# Minibinder substitutions against a phenazine biosynthesis protein

The target was a phenazine biosynthesis protein from Agaricomycetes.

Target sequence, possibly a single domain: MPQLHFTTLDVFTTTRYAGNPLAIVEVPSSVTLTPSQEQKIAKEFNLSETVFFYVPNATSAEGEARISIYTTEQELPFAGHPTVGTTYFLLELKKFKTDNGRAALKTQSGRIPITYDPHTLLASVNVAHDVLIHRPYTDVQHLAEVLGLTPPDIVIPLEGGDGVGLASIVKGMTFLLVELRDVGTLGRIKANGQEIVVLGSGVRAGEAPWLAGGFVGIYCFVLDPESGKDGHRKLRTRMFSGSLEDPATGSAACTLGAWMSLTRPLAGKEERFEITQGVEMGRKSDIIVSVVKGEQGLEGVKLEGSAVKVMEGVLEV

Starting binder sequence: MSALEELERILRENPGNLEVYRRLTIIAAEYLIANPDDDSEEYEEFKEFYKEASKKAQRLFRELFLQ

Predicted structure:
């Protein structure tokens, strides 16, 4: 009877019982699980995601860790907090062997380079930087109603239109990027559960596979008044999809960082975003996004966070 | 059979299928984008199809990502 070791983490925090929870199941090379078995295990954990780490054998390449990522309902090609959490698990907890200091996750979406710095306590993951910025979402009255706010609560730039940012991090994953007046306004949000239909006038040819038919999140943010002094921005955020709120959303944070770096750039090649999310849920999370700008847009996006071990045990297969 | 009737048939035959919803919503979006000045009844029916399909696709994706 095979037994599988598991560890649970809280990701984007150094404090237990905050951040975004993750389960990691170690699968020895002597054990083969079917996708159906993995899906049932993920459903049993009942966390937003569960990671399966396939322990290398003697023929495996050094510094490469094969993983799969599951929600309670299906396997995902990539997810933000699971890859940050797995980075911490491998490099800090397991002391996973690197190839001359280099390591990567091997996922369904490809190879993801990873690092961990024990002095800063940050796991770092390089993510896709092909963010597509759409024309702004202009129905601010409807957006305010969905959030239980009024239009004056929402900050609208005067130039370029009367709307909020709209960007896709990958095809089928899109965020409204909603700037609010202050943290008090952020705390007053009462999401009413309505979906926002994001196809509006002026959508360009080729944008439909990015914008339509997928996930839409509402990422509300408040910019700290001290932001921008040295290429750093500090933000408080909340993420909603329908009536659901997520405590820490790596993909939303990366989308916001990319979008701000392209539409409101600061001087310098690298911009850093220190994002605090989930406070109102009692699951404070600290997300760091670094964006490297190039001559033709972005050269890279890096997602960083801490994690902390919460539980470990053995499950029976 | 019109394009809209075909899309509606496919949805009826594939209720709750995430990938089908995504693909059909994209097709509807592409039709609307290609015909921005159309004010016919058929176009308005396509807009309503797109609106409802988009909402259902968002709910299905949300249940998978943010449980």
């Amino acid at each position: 009877m095979p037994q599988l070791h598991f560890t649970t983490l809280d990701v984007f925090t150094t404090t237990r019982y905050a951040g975004n929870p993750l389960a990691i199941v170690e699968v020895p090379s002597s054990v083969t699980l079917t996708p159906s078995q993995e899906q049932k295990i993920a459903k049993e954990f009942n966390l937003s995601e569960t990671v399966f780490f396939y322990v290398p054998n003697a023929t495996s390449a050094e510094g490469e860790a094969r993983i799969s990522i599951y929600t309670t309902e299906q396997e995902l090609p990539f997810a933000g907090h699971p890859t940050v959490g797995t980075t911490y698990f491998l490099l800090e907890l397991k002391k996973f062997k690197t190839d001359n200091g280099r390591a990567a996750l091997k996922t369904q979406s490809g190879r993801i380079p990873i690092t961990y710095d024990p002095h800063t306590l940050l796991a770092s993951v390089n993510v896709a930087h092909d963010v597509l910025i759409h024309r702004p979402y202009t129905d601010v009255q409807h957006l305010a109603e969905v959030l239980g706010l009024t239009p004056p609560d929402i900050v609208i730039p005067l130039e370029g239109g009367d709307g909020v940012g709209l960007a896709s991090i990958v095809k089928g994953m899109t965020f409204l990027l909603v700037e609010l007046r202050d943290v008090g306004t952020l705390g007053r949000i009462k999401a009413n559960g309505q979906e926002i239909v994001v196809l509006g006038s002026g959508v360009r040819a080729g944008e439909a596979p990015w914008l339509a038919g997928g996930f839409v999140g509402i990422y509300c943010f408040v910019l700290d008044p001290e932001s921008g002094k040295d290429g750093h921005r500090k933000l408080r955020t909340r993420m909603f999809s329908g009536s659901l709120e997520d405590p820490a959303t790596g993909s939303a944070a990366c989308t916001l960082g990319a979008w701000m770096s392209l539409t409101r750039p600061l001087a310098g090649k690298e911009e850093r975003f220190e994002i605090t999310q989930g406070v109102e849920m009692g699951r404070k999370s600290d997300i760091i996004v670094s964006v490297v700008k190039g001559e033709q847009g972005l050269e890279g996006v890096k997602l960083e966070g801490s994690a902390v071990k919460v539980m470990e045990g053995v499950l029976e297969v | 059979m019109s394009a809209l009737e075909e899309l509606e048939r496919i949805l009826r035959e594939n209720p709750g299928n995430l990938e089908v919803y995504r693909r059909l919503t994209i097709i509807a979006a592409e039709y609307l984008i290609a015909n921005p000045d159309d004010d016919s009844e058929e176009y308005e029916e396509f807009k309503e199809f797109y609106k409802e399909a988009s909402k259902k696709a968002q709910r299905l994706f949300r249940e998978l990502f943010l449980q």

All structures and binding changes described here were computed by a predictive model, not measured.

1. The first design combined Q58H and R62L in binder helix 3. Gln58 had hydrogen-bonded to the backbone of target Ile196, while Arg62 had formed a salt bridge with target Glu195 and a hydrogen bond to the Ser241 backbone. The pair was predicted to be strongly deleterious, and the starting sequence remained the working design. The variant could not be placed reliably on the target, possibly because those polar links were disrupted.

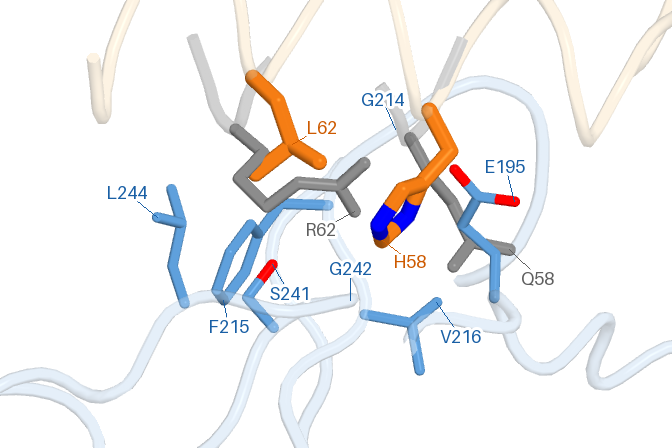
Q58H and R62L near target Glu195, Val216 and Ser241, with old side chains gray, new ones orange and target residues blue. Here and below, any dashes link polar atoms that lie close in one sampled model; some don't hold up in repeat predictions, and the text doesn't count them.

2. A29L changed a helix 2 alanine that grazed target Leu199, Ala208 and Ala212, and L64I changed a helix 3 leucine lying against target Glu73 and Gln74. The modelled interaction got stronger, and both substitutions entered the working design. Leu29 packed against Ala208 and Ala212, plausibly filling a nonpolar gap. Ile64 kept the Gln74 contact, and its backbone hydrogen-bonded to target Thr71. Either substitution could have supplied the gain.

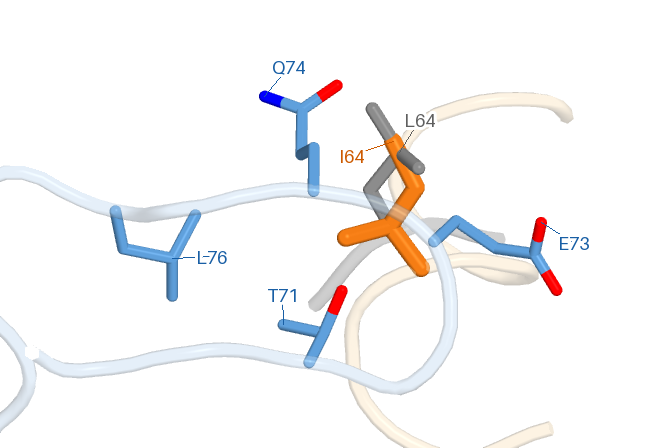
L64I beside target Thr71, Glu73 and Gln74.

3. Y50V was paired with R62S. In helix 3, Tyr50 had covered target Val197 and Leu199 and hydrogen-bonded to the Val198 backbone, while Arg62 had paired with target Glu195. This design was predicted to bind far worse and was dropped. Val50 retained only Leu199, and Ser62 only a hydrogen bond to target Ser241. Both side chains were probably too short to span the original distances.

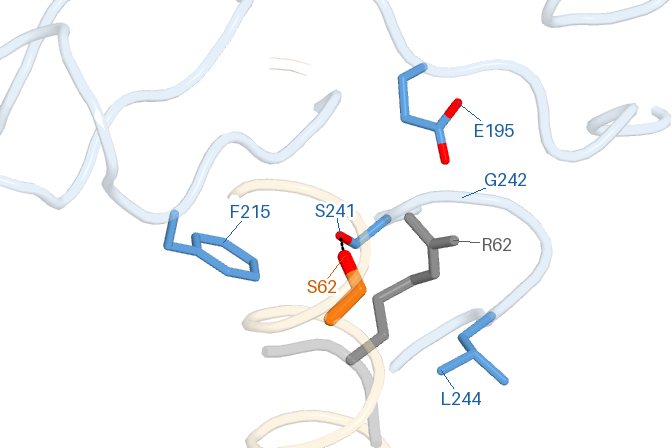
R62S with target Glu195, Ser241 and Leu244.

4. T25Y replaced a helix 2 threonine hydrogen-bonded to the backbone of target Gly213, and L66N replaced a helix 3 leucine resting on target Leu244. Together they were predicted to weaken binding greatly, and neither was kept. Tyr25 lay against target Ala212 and Gly213 without the hydrogen bond, Asn66 made little contact, and binder Arg62 lost some of its interactions. Lost nonpolar packing at 66, added bulk at 25, or both may have been responsible.

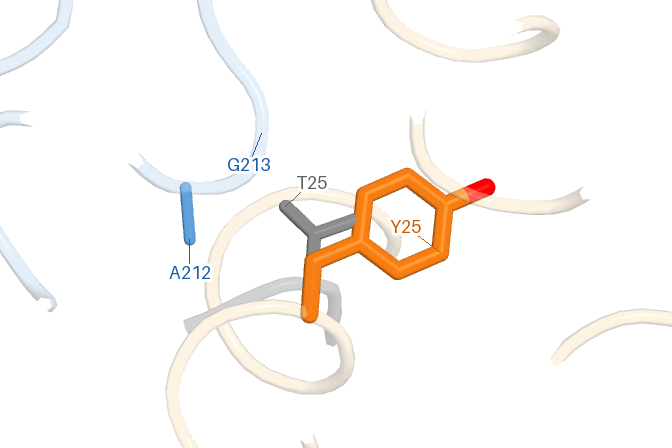
T25Y next to target Ala212 and Gly213.

5. E63K and L66F lay near the end of helix 3, where Glu63 had no consistent target contact and Leu66 touched target Leu244. The design was predicted to bind better and became the working design. Phe66 reached target Phe215, Met239, Leu244 and Asp246, whereas Lys63 only brushed target Glu73. An aromatic ring filling a largely hydrophobic patch was the likelier explanation, although the charge reversal was not tested separately.

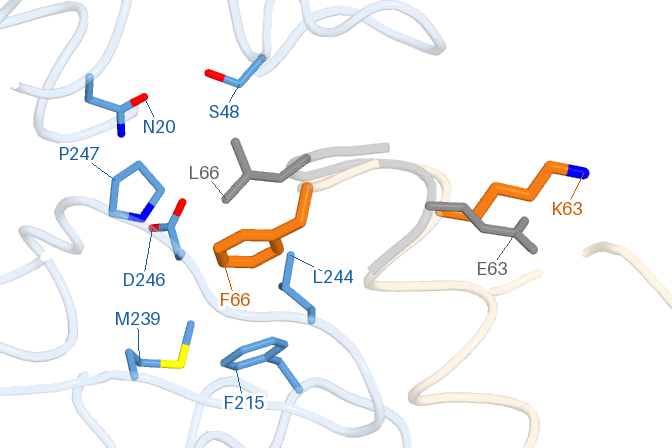
L66F and E63K, shown with target Phe215, Met239, Leu244 and Asp246.

6. T25A removed the threonine bonded to the target Gly213 backbone, and F65Y added a hydroxyl to a helix 3 ring touching target Leu76. The combination was predicted to be neutral, leaving the working design unchanged. Ala25 contacted target Ala212, while Tyr65 kept Leu76 and hydrogen-bonded to target Gln74. The Thr25 hydrogen bond was either dispensable or offset by these new contacts.

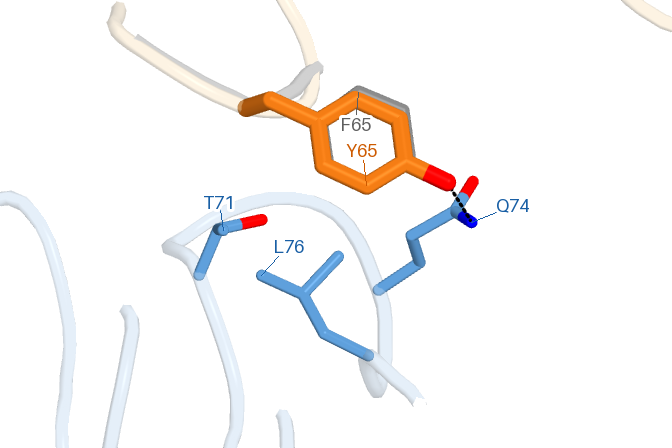
F65Y among target Thr71, Gln74 and Leu76.

7. F65Y, at the contact with target Leu76, was next combined with I33V, which shortened a helix 2 residue lying on target Val203 and Arg204. Predicted binding stayed about the same, and neither substitution was adopted. Val33 held only Val203, and Tyr65 touched Leu76 without the Gln74 hydrogen bond. The Arg204 contact appeared to matter little.

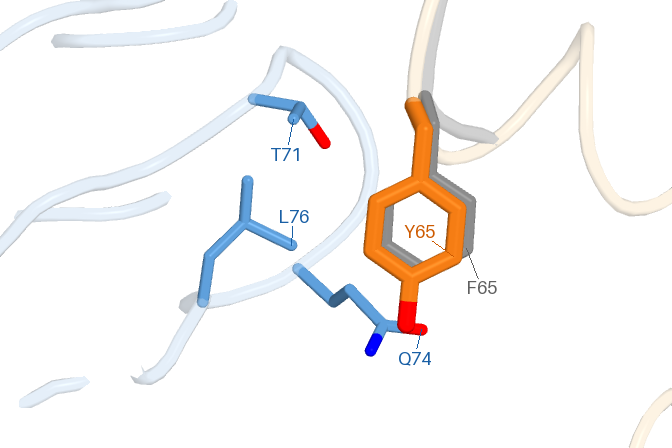
F65Y alongside target Gln74 and Leu76.

8. K51I and S54D altered the middle of helix 3. Lys51 had skimmed target Val197 and Leu199, and Ser54 had rested against Val197. The modelled interaction was essentially unchanged, so the working design stood. Ile51 packed against both nonpolar residues, and Asp54 kept Val197 while hydrogen-bonding to the target Gly213 backbone. Binder Thr25 lost its own bond to that glycine, and Arg22 and Lys55 also lost contacts, so gains and losses may have cancelled.

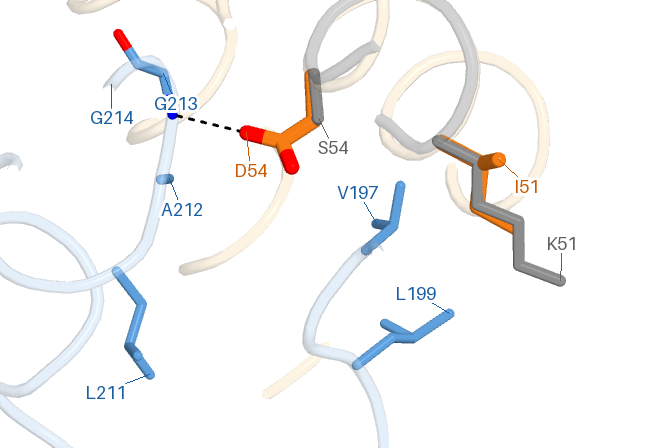
S54D and K51I near target Val197, Leu199 and Gly213.

9. Y50N and F66Y changed two aromatic residues: Tyr50, over target Val197 and Leu199, and Phe66, in the patch around target Phe215 and Met239. The pair was predicted to be deleterious and was set aside. Asn50 scarcely reached the target, and Tyr66 lost Met239 while keeping its other partners. As in design 3, removing the ring at 50 was a plausible cost, though a hydroxyl in the hydrophobic patch could also have contributed.

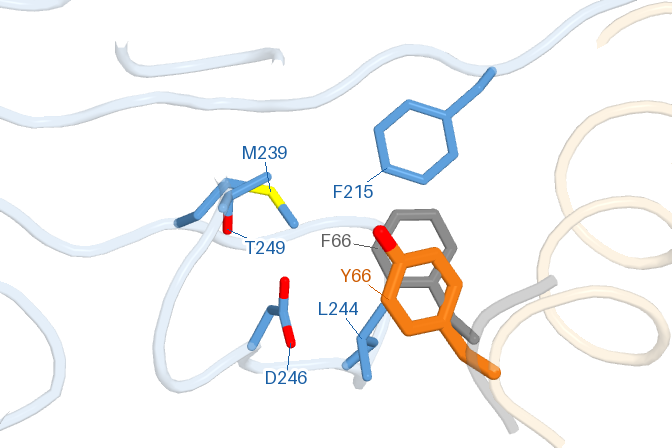
F66Y with target Phe215, Met239, Leu244 and Asp246.

10. I33M accompanied F65Y, at positions that had touched target Val203 and Arg204, and target Leu76, respectively. The predicted effect was neutral, and the substitutions were not carried forward. Met33 and Tyr65 had the same partners as their predecessors, suggesting that both sites tolerated conservative changes.

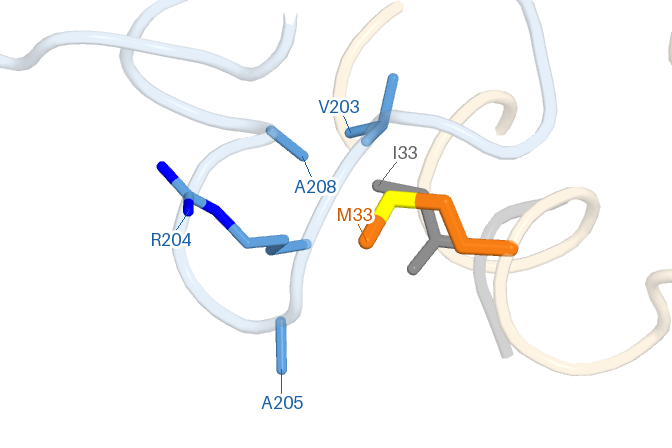
I33M beside target Val203 and Arg204.

11. I33V returned with A57I. Ile33 had contacted target Val203 and Arg204, and Ala57 in helix 3 had sat against target Gly213. The design was predicted to bind worse and was discarded. Val33 kept Val203 and Ile57 still met Gly213, but binder Arg22 lost its hydrogen bonds to the backbone of target Pro209 and Ala212. Since I33V had been tolerated in design 7, the bulkier Ile57 was the likelier cause, perhaps by shifting how the binder sat on this loop.

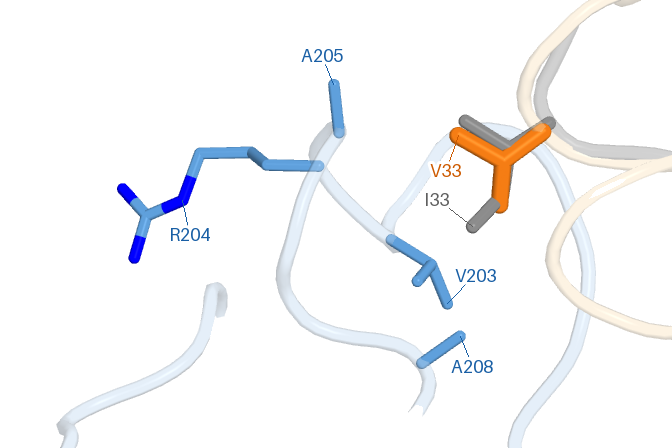
I33V near target Val203, Arg204 and Ala205.

12. I26P and E30I fell on successive turns of helix 2. Ile26 had packed against target Ala208, Pro209 and Ala212, and Glu30 against Ala208. The modelled interaction got much weaker, and the working design was retained. No dependable bound arrangement emerged, so contacts could not explain the result. Proline lacks the backbone NH needed for helical hydrogen bonding and may have distorted the helix, but its effect was not isolated.

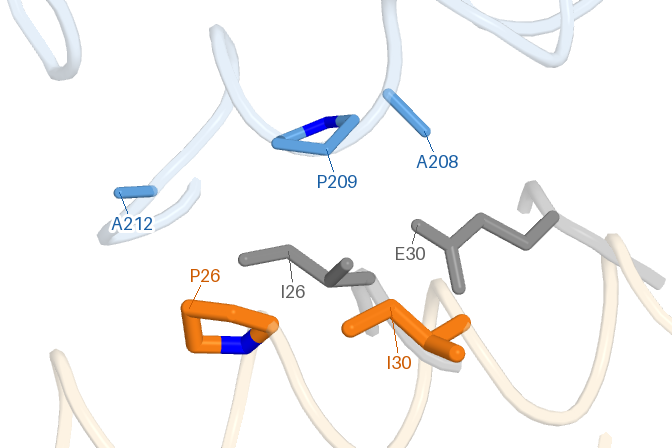
I26P and E30I with target Ala208, Pro209 and Ala212.

13. L18I changed a helix 2 residue in marginal contact with target Gly213, while R62E reversed the charge of the arginine paired with target Glu195. These substitutions were predicted to weaken binding and were rejected. Ile18 had no persistent target contact. Glu62 hydrogen-bonded to target Ser241 and the Gly242 backbone but brought a negative charge close to Glu195. Trading a salt bridge for repulsion probably outweighed those bonds.

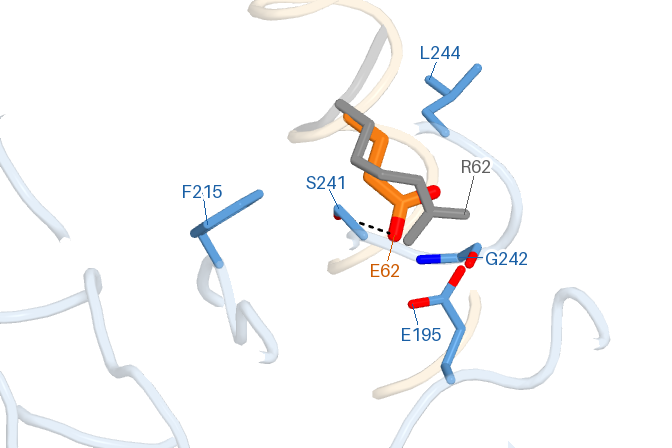
R62E among target Glu195, Ser241 and Gly242.

14. E30L and I33F replaced helix 2 residues that had touched target Ala208, and target Val203 and Arg204, respectively. Binding was predicted to be worse, so neither was kept. Both new side chains held those partners and added target Ala205, but binder Leu29 lost target Ala212 and binder Lys55 lost target Glu195. The larger ring may have displaced the binder, although the contacts gave no clear cause.

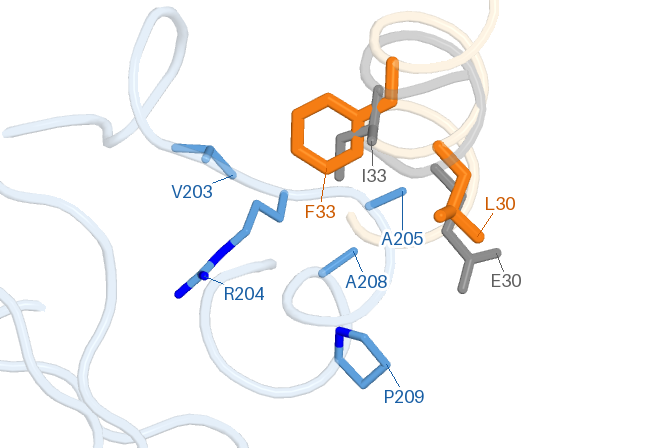
I33F and E30L beside target Val203, Arg204, Ala205 and Ala208.

15. I33V was combined with F66M. Ile33 had lain on target Val203 and Arg204, and Phe66 on target Phe215, Met239, Leu244 and Asp246. The design was predicted to bind about as well as the working design and did not replace it. Val33 lost Arg204, and Met66 kept all but Met239. A flexible hydrophobic side chain could apparently stand in for the ring, so losing Met239 alone was unlikely to explain design 9.

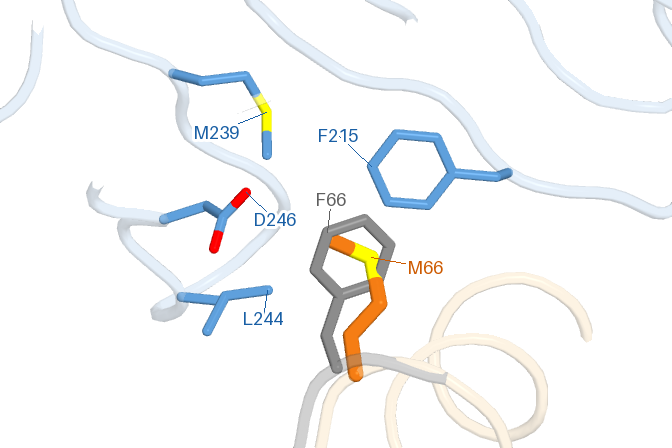
F66M near target Phe215, Met239, Leu244 and Asp246.

The best overall was design 5, which carried A29L, E63K, L64I and L66F. It had a confidently modelled interface and was predicted to bind far better than the starting binder.

Final binder sequence: MSALEELERILRENPGNLEVYRRLTIIALEYLIANPDDDSEEYEEFKEFYKEASKKAQRLFRKIFFQ

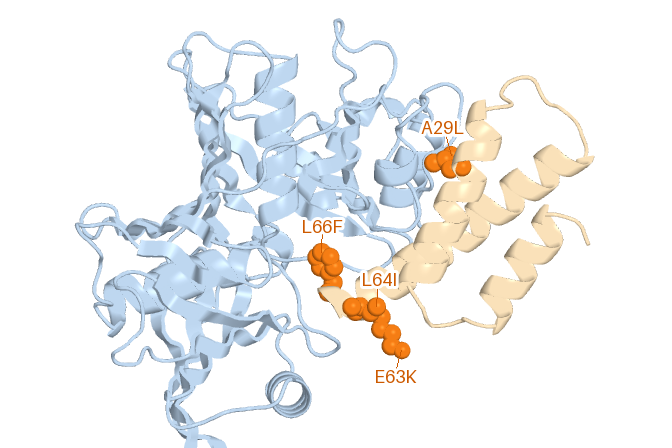
The whole final complex, with the target pale blue, the binder pale orange and side chains that differ from the start as orange spheres.

Because substitutions came in pairs, the preferences at individual positions remained inferences. On binder helix 3, the predictions favored arginine at 62 to pair with target Glu195 and hydrogen-bond to Ser241, with binder Gln58 and Arg59 supplying neighboring polar links. They also favored tyrosine at 50 over target Val197 and Leu199, and a large hydrophobic residue at 66, phenylalanine or methionine, against target Phe215 and Leu244. On helix 2, the favored arrangement placed aliphatic Ile26 and Leu29 against target Ala208 and Ala212, with binder Arg22 bonded to the nearby target backbone. Binder Lys63 and Ile64 accompanied the predicted gains, though their own contributions were unresolved.

Binder position 33 tolerated valine or methionine, and 65 tolerated tyrosine, without predicted benefit. The predictions argued against short, nonpolar or acidic residues at 62, smaller side chains at 50, polar groups at 66 and proline within helix 2. They also discouraged extra bulk at 25 and 57, which faced target Gly213, and an aromatic ring at 33.